Biochemist: The target is a LuxR family transcriptional regulator from Bacteroidota, possibly just one domain of it: MEKVKRVLDENEYIRNNYKKFALLTKREKEILTLLSIGKSSMEIADQLFISKETVATHRKNIIRKLDVKSFAELLRFALAFDLITD

The starting design is a 69-residue minibinder: PTPEERLAAKLRRKVRFLRAVVRRFERDGLGETDDGRAAYALFMEERFRFLIARAVVRAERAERARANA

This is the structural model for those sequences.
């Protein structure tokens, strides 16, 4: 039972990254979610009615705030904080 | 739904999403890239968590069924 609870625990990753999550604006969370589900910058720009340049700026800020180096790390963050729903 | 059932449902959604990501990498010929392998590893990790969570739910349901027999 103890080992099962440890495997299922959403865990140390959330505790270690909570402050980074808190730095994201509402708009940045929206863009992060869309990036995580595979939307292109053009698709994100169209969906949110903003320019591709604005998407690029938000993407850069998200990467800086989260200190992520790869798509896999960005994906792990989005999954851990339940940004991928539905 | 019990807390265990809610967790299993949450993990099922994560696994479904990750399976789609992995399939996209494989379709695009990118499965053997660093990102493709990392996505696959994450999918396997979450799948393992889901299977355990489902087993817990199934055991609880079987126990209730025996108690009601």
């Amino acid at each position: 039972m103890e080992k099962v609870k440890r495997v299922l625990d959403e865990n140390e990753y959330i505790r270690n990254n909570y402050k980074k999550f808190a730095l994201l604006t509402k708009r940045e969370k929206e863009i992060l979610t869309l990036l995580s589900i595979g939307k292109s910058s053009m698709e994100i720009a169209d969906q949110l009615f903003i320019s591709k340049e604005t998407v690029a700026t938000h993407r850069k800020n998200i990467i800086r705030k989260l200190d992520v180096k790869s798509f896999a790390e960005l994906l792990r963050f989005a999954l851990a904080f339940d940004l991928i729903t539905d | 739904p019990t807390p265990e059932e809610r967790l299993a449902a949450k993990l099922r959604r994560k696994v479904r999403f990750l399976r789609a990501v992995v399939r996209r990498f494989e379709r695009d010929g990118l499965g053997e890239t660093d990102d493709g392998r990392a996505a696959y590893a994450l999918f396997m990790e979450e799948r393992f968590r889901f299977l355990i969570a489902r087993a817990v739910v199934r055991a609880e349901r079987a126990e209730r069924a025996r108690a009601n027999a």

Where do they meet?

Structural biologist: At a mostly helical site. The target offers Val4, Val7 and Leu8 near its N-terminus, a stretch from Ser36 to Gly38, and a largely nonpolar face bearing Phe71, Ala72, Leu75 and Leu79. Its charged residues there include Glu10, Arg76 and Asp82. The binder presents helices 1 and 2. All structures and binding outcomes here are computed, not measured. Each mutant is compared with the template, the best design so far.

Biochemist: Is Pro3→Ala/Ala38→Asp in the binder likely to hurt the interaction?

Structural biologist: No, predicted binding stays about the same, so we keep the template. Position 3 has no lasting target contact either way. On helix 2, Ala38 only grazes target Ala72, whereas aspartate packs against it. Meanwhile binder Leu18 loses target Leu75, so the changes may offset each other.

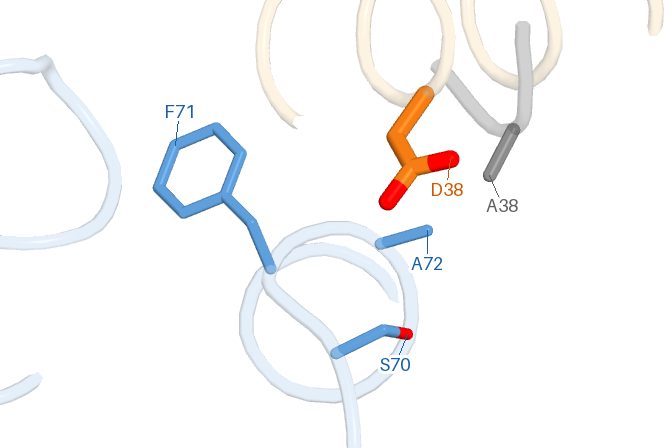
Ala38→Asp beside target Ser70, Phe71 and Ala72, with the old side chain gray, the new one orange and target residues blue. Here and below, any dashes link polar atoms that lie close in one sampled model; a bond that most other predictions lack is treated as absent in the text.

Biochemist: Up, down or flat: how does Leu11→Val/Ala38→Trp affect binding?

Structural biologist: Down, by prediction. In the template, Leu11 brushes target Leu8 and Ala38 brushes target Ala72. The mutant cannot be placed reliably. Tryptophan may be too bulky beside Ala72, though the valine could contribute.

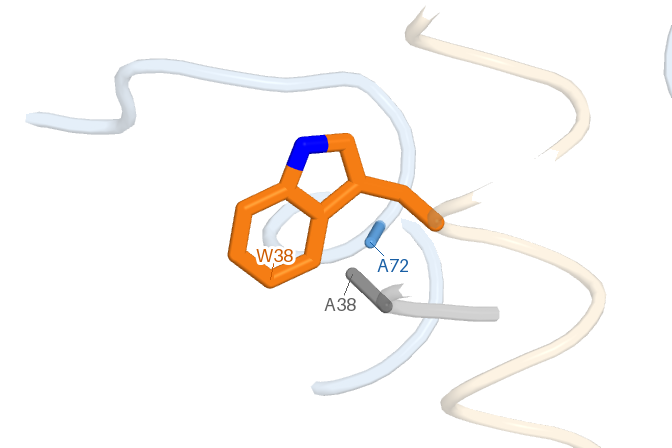
Ala38→Trp beside target Ala72.

Biochemist: What happens to binding with Lys10→Ile/Leu11→Ser?

Structural biologist: It is expected to stay put. Isoleucine gives up the salt bridge from Lys10 to target Asp82, and serine loses the light touch on target Leu8. Neither helix 1 contact seems essential.

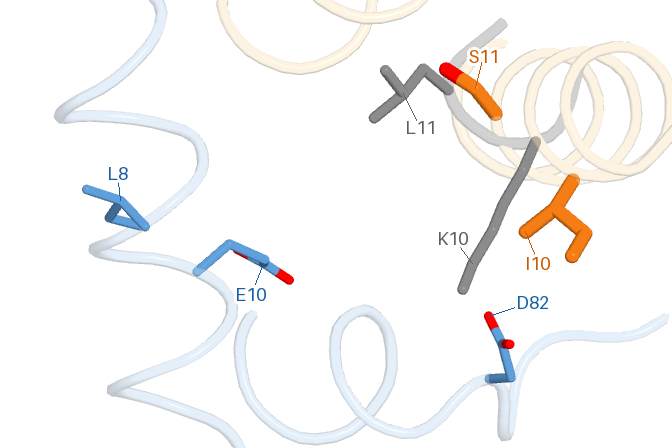
Lys10→Ile/Leu11→Ser with target Leu8, Glu10 and Asp82.

Biochemist: Is Leu42→Val/Ile52→Ala worse at binding than the template?

Structural biologist: No, it is modelled as about equivalent. Leu42 lies against target Leu75, Arg76 and Leu79; valine trades Leu79 for Ala72. Alanine gives up most of Ile52's packing on target Val4, Val7 and Leu8. Elsewhere, binder Phe17 loses target Leu75, but binder Arg24 gains a salt bridge to target Glu43 and binder Ala38 settles against Ala72, perhaps compensating.

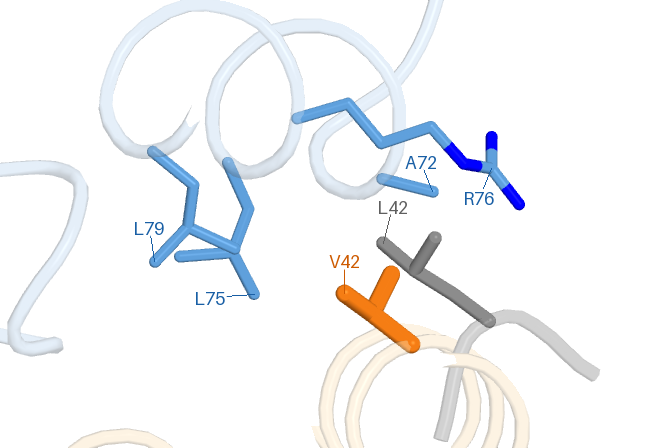
Leu42→Val among target Ala72, Leu75, Arg76 and Leu79.

Biochemist: Could Leu42→Asp/Ala53→Tyr weaken the interaction?

Structural biologist: Yes, it is predicted to, and no dependable pose emerges. Aspartate would put a charge where Leu42 meets target Leu75 and Leu79, and burying a charge is costly. Tyrosine might also crowd target Leu8, which Ala53 just reaches. Either could be responsible.

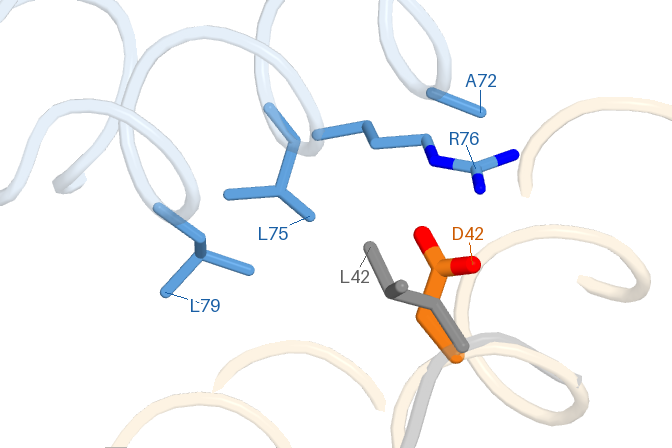
Leu42→Asp laid onto the earlier design's pose, with target Ala72, Leu75, Arg76 and Leu79.

Biochemist: Is Lys10→Arg/Leu11→Met likely to hurt?

Structural biologist: No, the computed interaction is much the same. Arginine keeps the positive charge but not the salt bridge to target Asp82, while methionine lies more fully against target Leu8 than leucine does. The exchange brings no clear advantage.

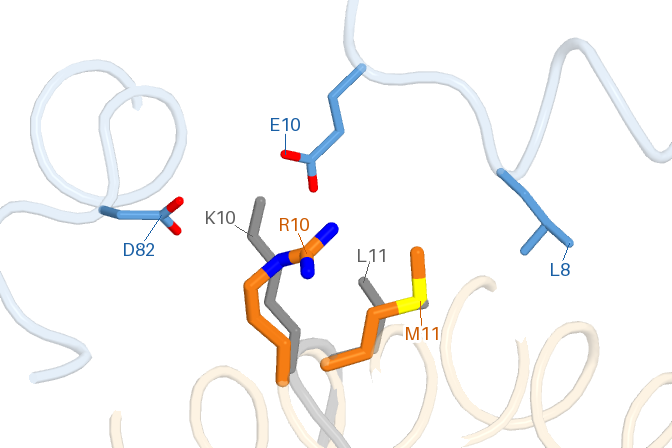
Lys10→Arg/Leu11→Met near target Leu8, Glu10 and Asp82.

Biochemist: Up, down or flat for Lys10→Met/Arg49→Glu?

Structural biologist: Down in the prediction, with no trustworthy pose. Arg49, on helix 2, hydrogen-bonds to the backbone of target Val7 and rests on target Leu8. Glutamate cannot donate that bond and brings negative charge near target Glu10. Since other mutants tolerate losing Lys10's salt bridge, position 49 is the likelier cause.

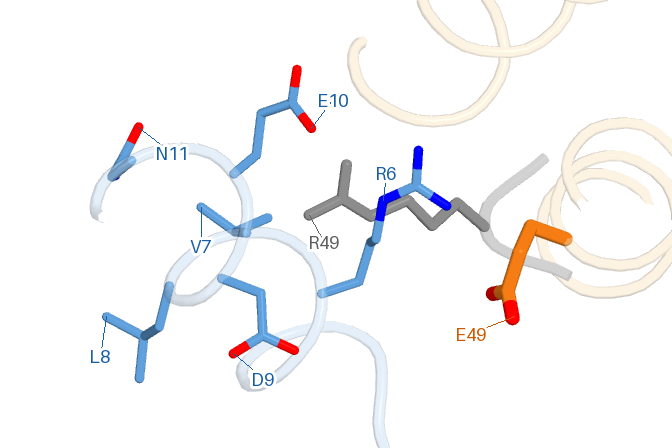
Arg49→Glu beside the target stretch from Arg6 to Asn11.

Biochemist: What happens with Glu4→Tyr/Lys14→Arg?

Structural biologist: Predicted binding goes up, and this becomes the template. Glu4 has no steady partner, whereas tyrosine packs against target Leu8. Arginine retains lysine's packing and backbone hydrogen bond at target Leu79, but its salt bridge goes to target Glu10 instead of Asp82. The added nonpolar contact, the new charge pairing, or both may help.

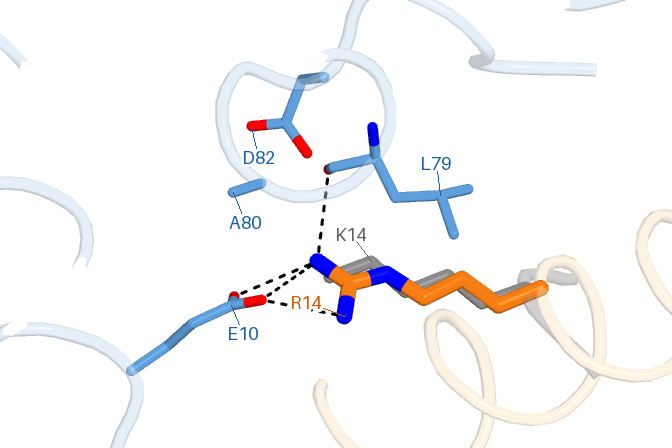
Lys14→Arg with target Glu10, Leu79, Ala80 and Asp82.

Biochemist: Is Lys10→Leu/Leu18→Phe worse than this new template?

Structural biologist: Yes, it is predicted to be far worse, and its placement is uncertain. The template's Lys10 pairs with target Asp82, and its Leu18 sits against target Leu79. Isoleucine is tolerated at 10 in the starting design, so I suspect the rigid ring at 18 fits poorly.

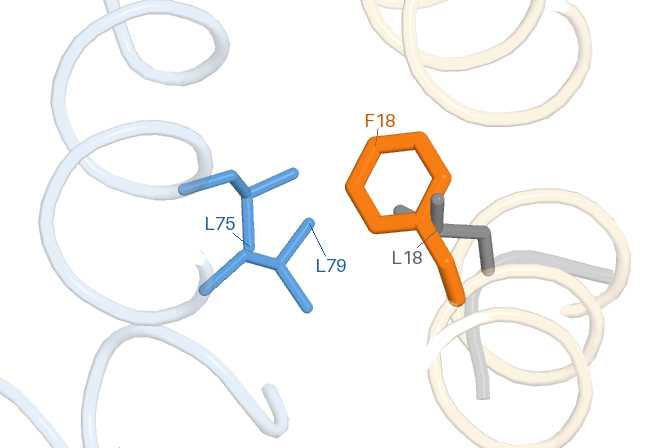
Leu18→Phe beside target Leu75 and Leu79.

Biochemist: Could Phe17→Leu/Arg24→Leu weaken the interaction?

Structural biologist: Yes, the predicted loss is large, leaving no reliable pose. Phe17, on helix 1, spans target Ser36, Ile37, Leu75 and Ile84, while Arg24 merely skims target Ile37 and Gly38. Leucine probably cannot fill the ring's space, although the pair doesn't isolate that effect.

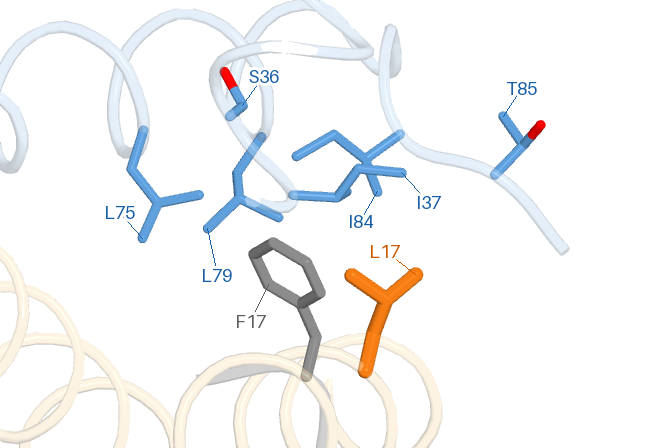
Phe17→Leu among target Ser36, Ile37, Leu75, Leu79, Ile84 and Thr85.

Biochemist: Is Phe25→Asn/Asp35→Ser likely to hurt?

Structural biologist: Yes, it is expected to. Phe25 packs against target Phe71, and the small, polar asparagine holds no contact. Position 35 stays marginal, grazing target Phe71 and Ala72 instead of Ser70 and Phe71. Lost aromatic packing is the simpler explanation.

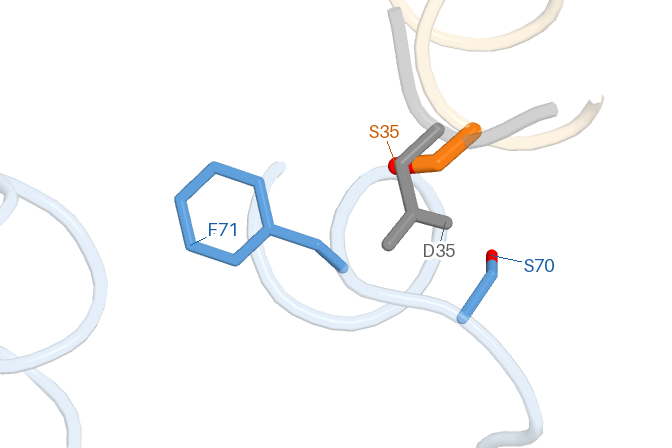
Asp35→Ser near target Ser70 and Phe71.

Biochemist: Up, down or flat for Arg14→Val alone?

Structural biologist: Down, as modelled. Valine still meets target Leu79 but loses both the hydrogen bond to its backbone and the salt bridge to target Glu10. Binder Arg49 picks up a bridge to Glu10, apparently without making up the difference. Position 14 seems to need more than packing.

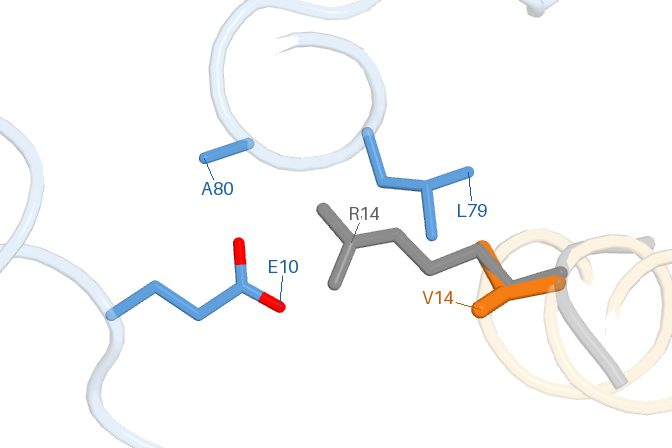
Arg14→Val with target Glu10, Leu79 and Ala80.

Biochemist: What happens with Arg14→Ile/Phe17→Leu?

Structural biologist: Binding is predicted to fall. There is no convincing pose to inspect, but isoleucine cannot reproduce arginine's polar bonds to target Glu10 and Leu79, and leucine offers less surface to target Ile37 and Ile84. Both could matter.

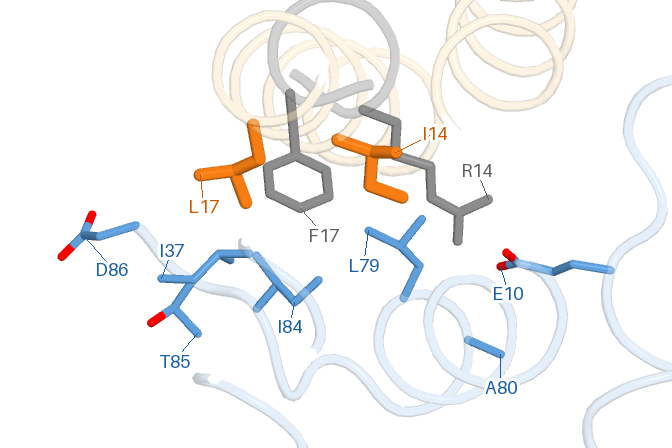
Arg14→Ile/Phe17→Leu with target residues including Glu10, Ile37, Leu79 and Ile84.

Biochemist: Is Arg14→His/Phe17→Tyr worse than the template?

Structural biologist: Yes, computed binding is worse. Histidine stays against target Leu79 and hydrogen-bonds to target Asp82, but loses arginine's backbone bond and Glu10 bridge. Tyrosine keeps the ring's contacts, adds Leu79, and bonds to the backbones of target Ser36 and Ile37. Binder Arg13 and Arg16 gain bridges to target Asp82 and Asp86 respectively, while binder Lys10 now only packs against Asp82. So many gains make the decline hard to explain; losing arginine or burying a hydroxyl may outweigh them.

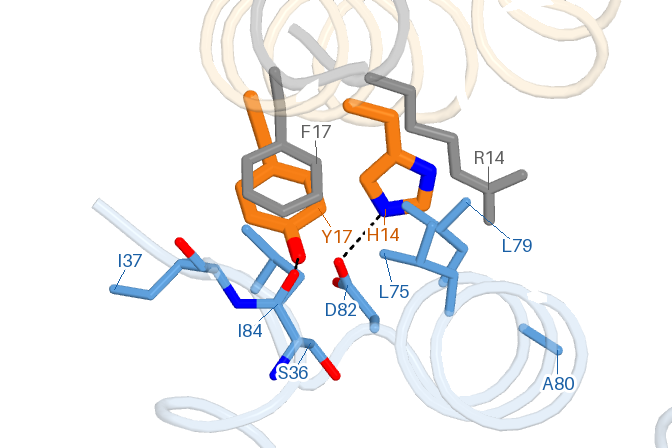
Arg14→His/Phe17→Tyr with target residues including Ser36, Ile37, Leu79 and Asp82.

Biochemist: Could Glu26→Arg/Phe48→Arg weaken the interaction?

Structural biologist: Unlikely; it is predicted to stay similar. Position 26 has no persistent target contact in either form. Arg48 only brushes target Val7, where phenylalanine packs, and binder Leu42 loses target Arg76. The ring at 48 appears dispensable here.

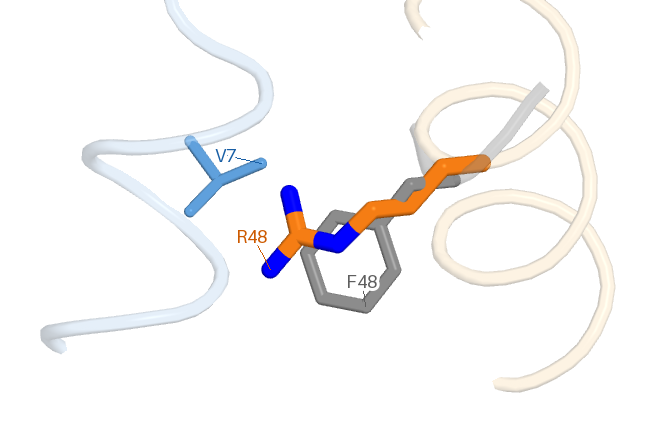
Phe48→Arg beside target Val7.

Biochemist: Is Ala39→Leu likely to hurt?

Structural biologist: No, it is predicted to help greatly, and it joins the template. On helix 2, alanine grazes target Ala72; leucine lightly touches target Leu75 as well, and binder Leu42 gains packing on Ala72. Those modest changes don't fully explain so large a gain. Leucine may fill a gap or steady the binder's helices.

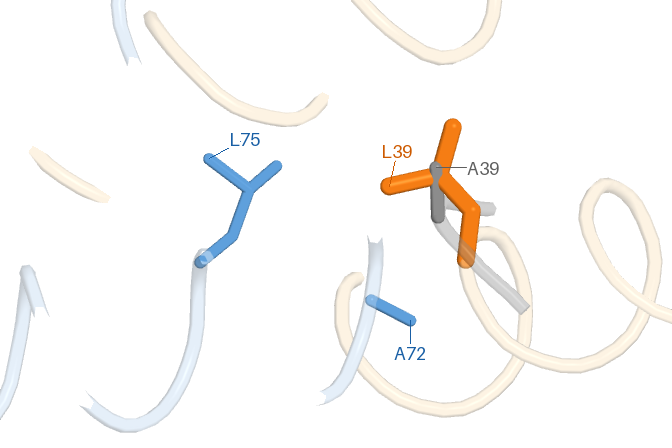
Ala39→Leu beside target Ala72 and Leu75.

Biochemist: Up, down or flat for Leu39→Phe?

Structural biologist: Sharply down, by prediction. Leucine's light contacts with target Ala72 and Leu75 give way to a complex with no settled pose. Both side chains are hydrophobic, so shape is probably decisive: the space seems to suit a branched chain but not a broad ring.

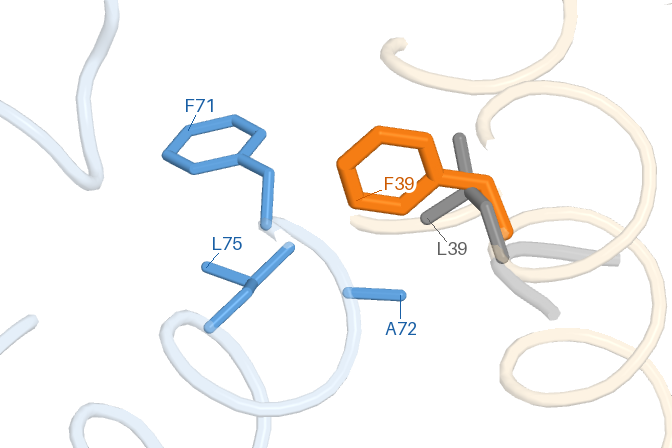
Leu39→Phe near target Phe71, Ala72 and Leu75.

Biochemist: What happens with Val21→Leu/Phe48→Trp?

Structural biologist: Modelled binding goes down. Val21 skims target Phe71 and Leu75, and leucine packs against Phe71, but Trp48 loses target Val7. Binder Leu18 gains target Leu75, binder Leu42 loses target Ala72, and binder Arg49 is no longer near the like charge of target Arg76. These mixed changes give no clear cause, especially as arginine at 48 is tolerated with little Val7 contact.

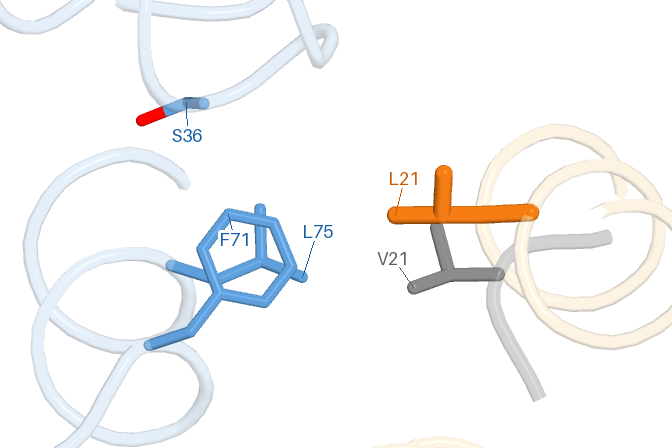
Val21→Leu with target Ser36, Phe71 and Leu75.

Biochemist: Is Val21→Trp/Val56→Leu worse than the template?

Structural biologist: No, it is predicted to bind better, and both mutations are kept. Where valine hardly reaches the target, Trp21 lies against its Ser36, Gly38, Phe71 and Leu75 and hydrogen-bonds to the Ser36 backbone, as an indole NH can. Leu56 turns a glancing contact with target Val4 into packing. Binder Phe17 gains target Leu79, while binder Leu42 loses Leu75. Both larger side chains plausibly cover unused surface, and neither can take sole credit.

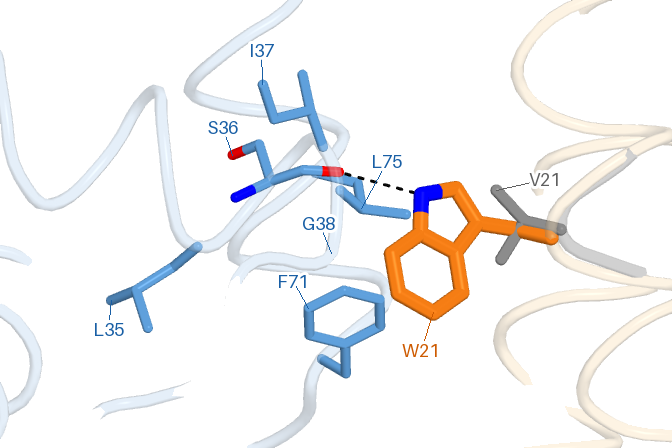
Val21→Trp among target Leu35, Ser36, Ile37, Gly38, Phe71 and Leu75.

Biochemist: Which design is best overall?

Structural biologist: That one, carrying Glu4→Tyr/Lys14→Arg/Val21→Trp/Ala39→Leu/Val56→Leu. It is predicted to bind far better than the start, with a confidently modelled interface. Its sequence is: PTPYERLAAKLRRRVRFLRAWVRRFERDGLGETDDGRALYALFMEERFRFLIARALVRAERAERARANA

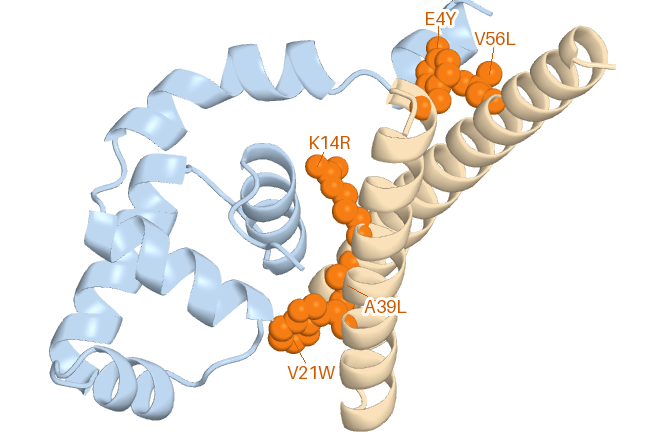
The whole final complex, with the target pale blue, the binder pale orange and side chains that differ from the start as orange spheres.

Biochemist: So what does this target want from a binder?

Structural biologist: On helix 1, the predictions favor arginine at 14, reaching target Glu10 and the Leu79 backbone. They also favor aromatic Phe17, Trp21 and Phe25 across the target surface around Ser36, Phe71 and Leu75, with binder Leu18 against target Leu79. On helix 2, they favor leucine at 39, a moderate aliphatic side chain at 42, and arginine at 49 for the backbone of target Val7 and Leu8. Binder Tyr4 and Leu56 may help near the target's N-terminus, although Tyr4's packing does not persist in the final model. Binder positions 10, 48 and 52 tolerate some substitutions.

The predictions disfavor valine at 14 and phenylalanine at 39. Less certainly, because the mutations come in pairs, they argue against smaller side chains at 17 or 25, bulky rings at 18 or 38, and acidic residues at 42 or 49.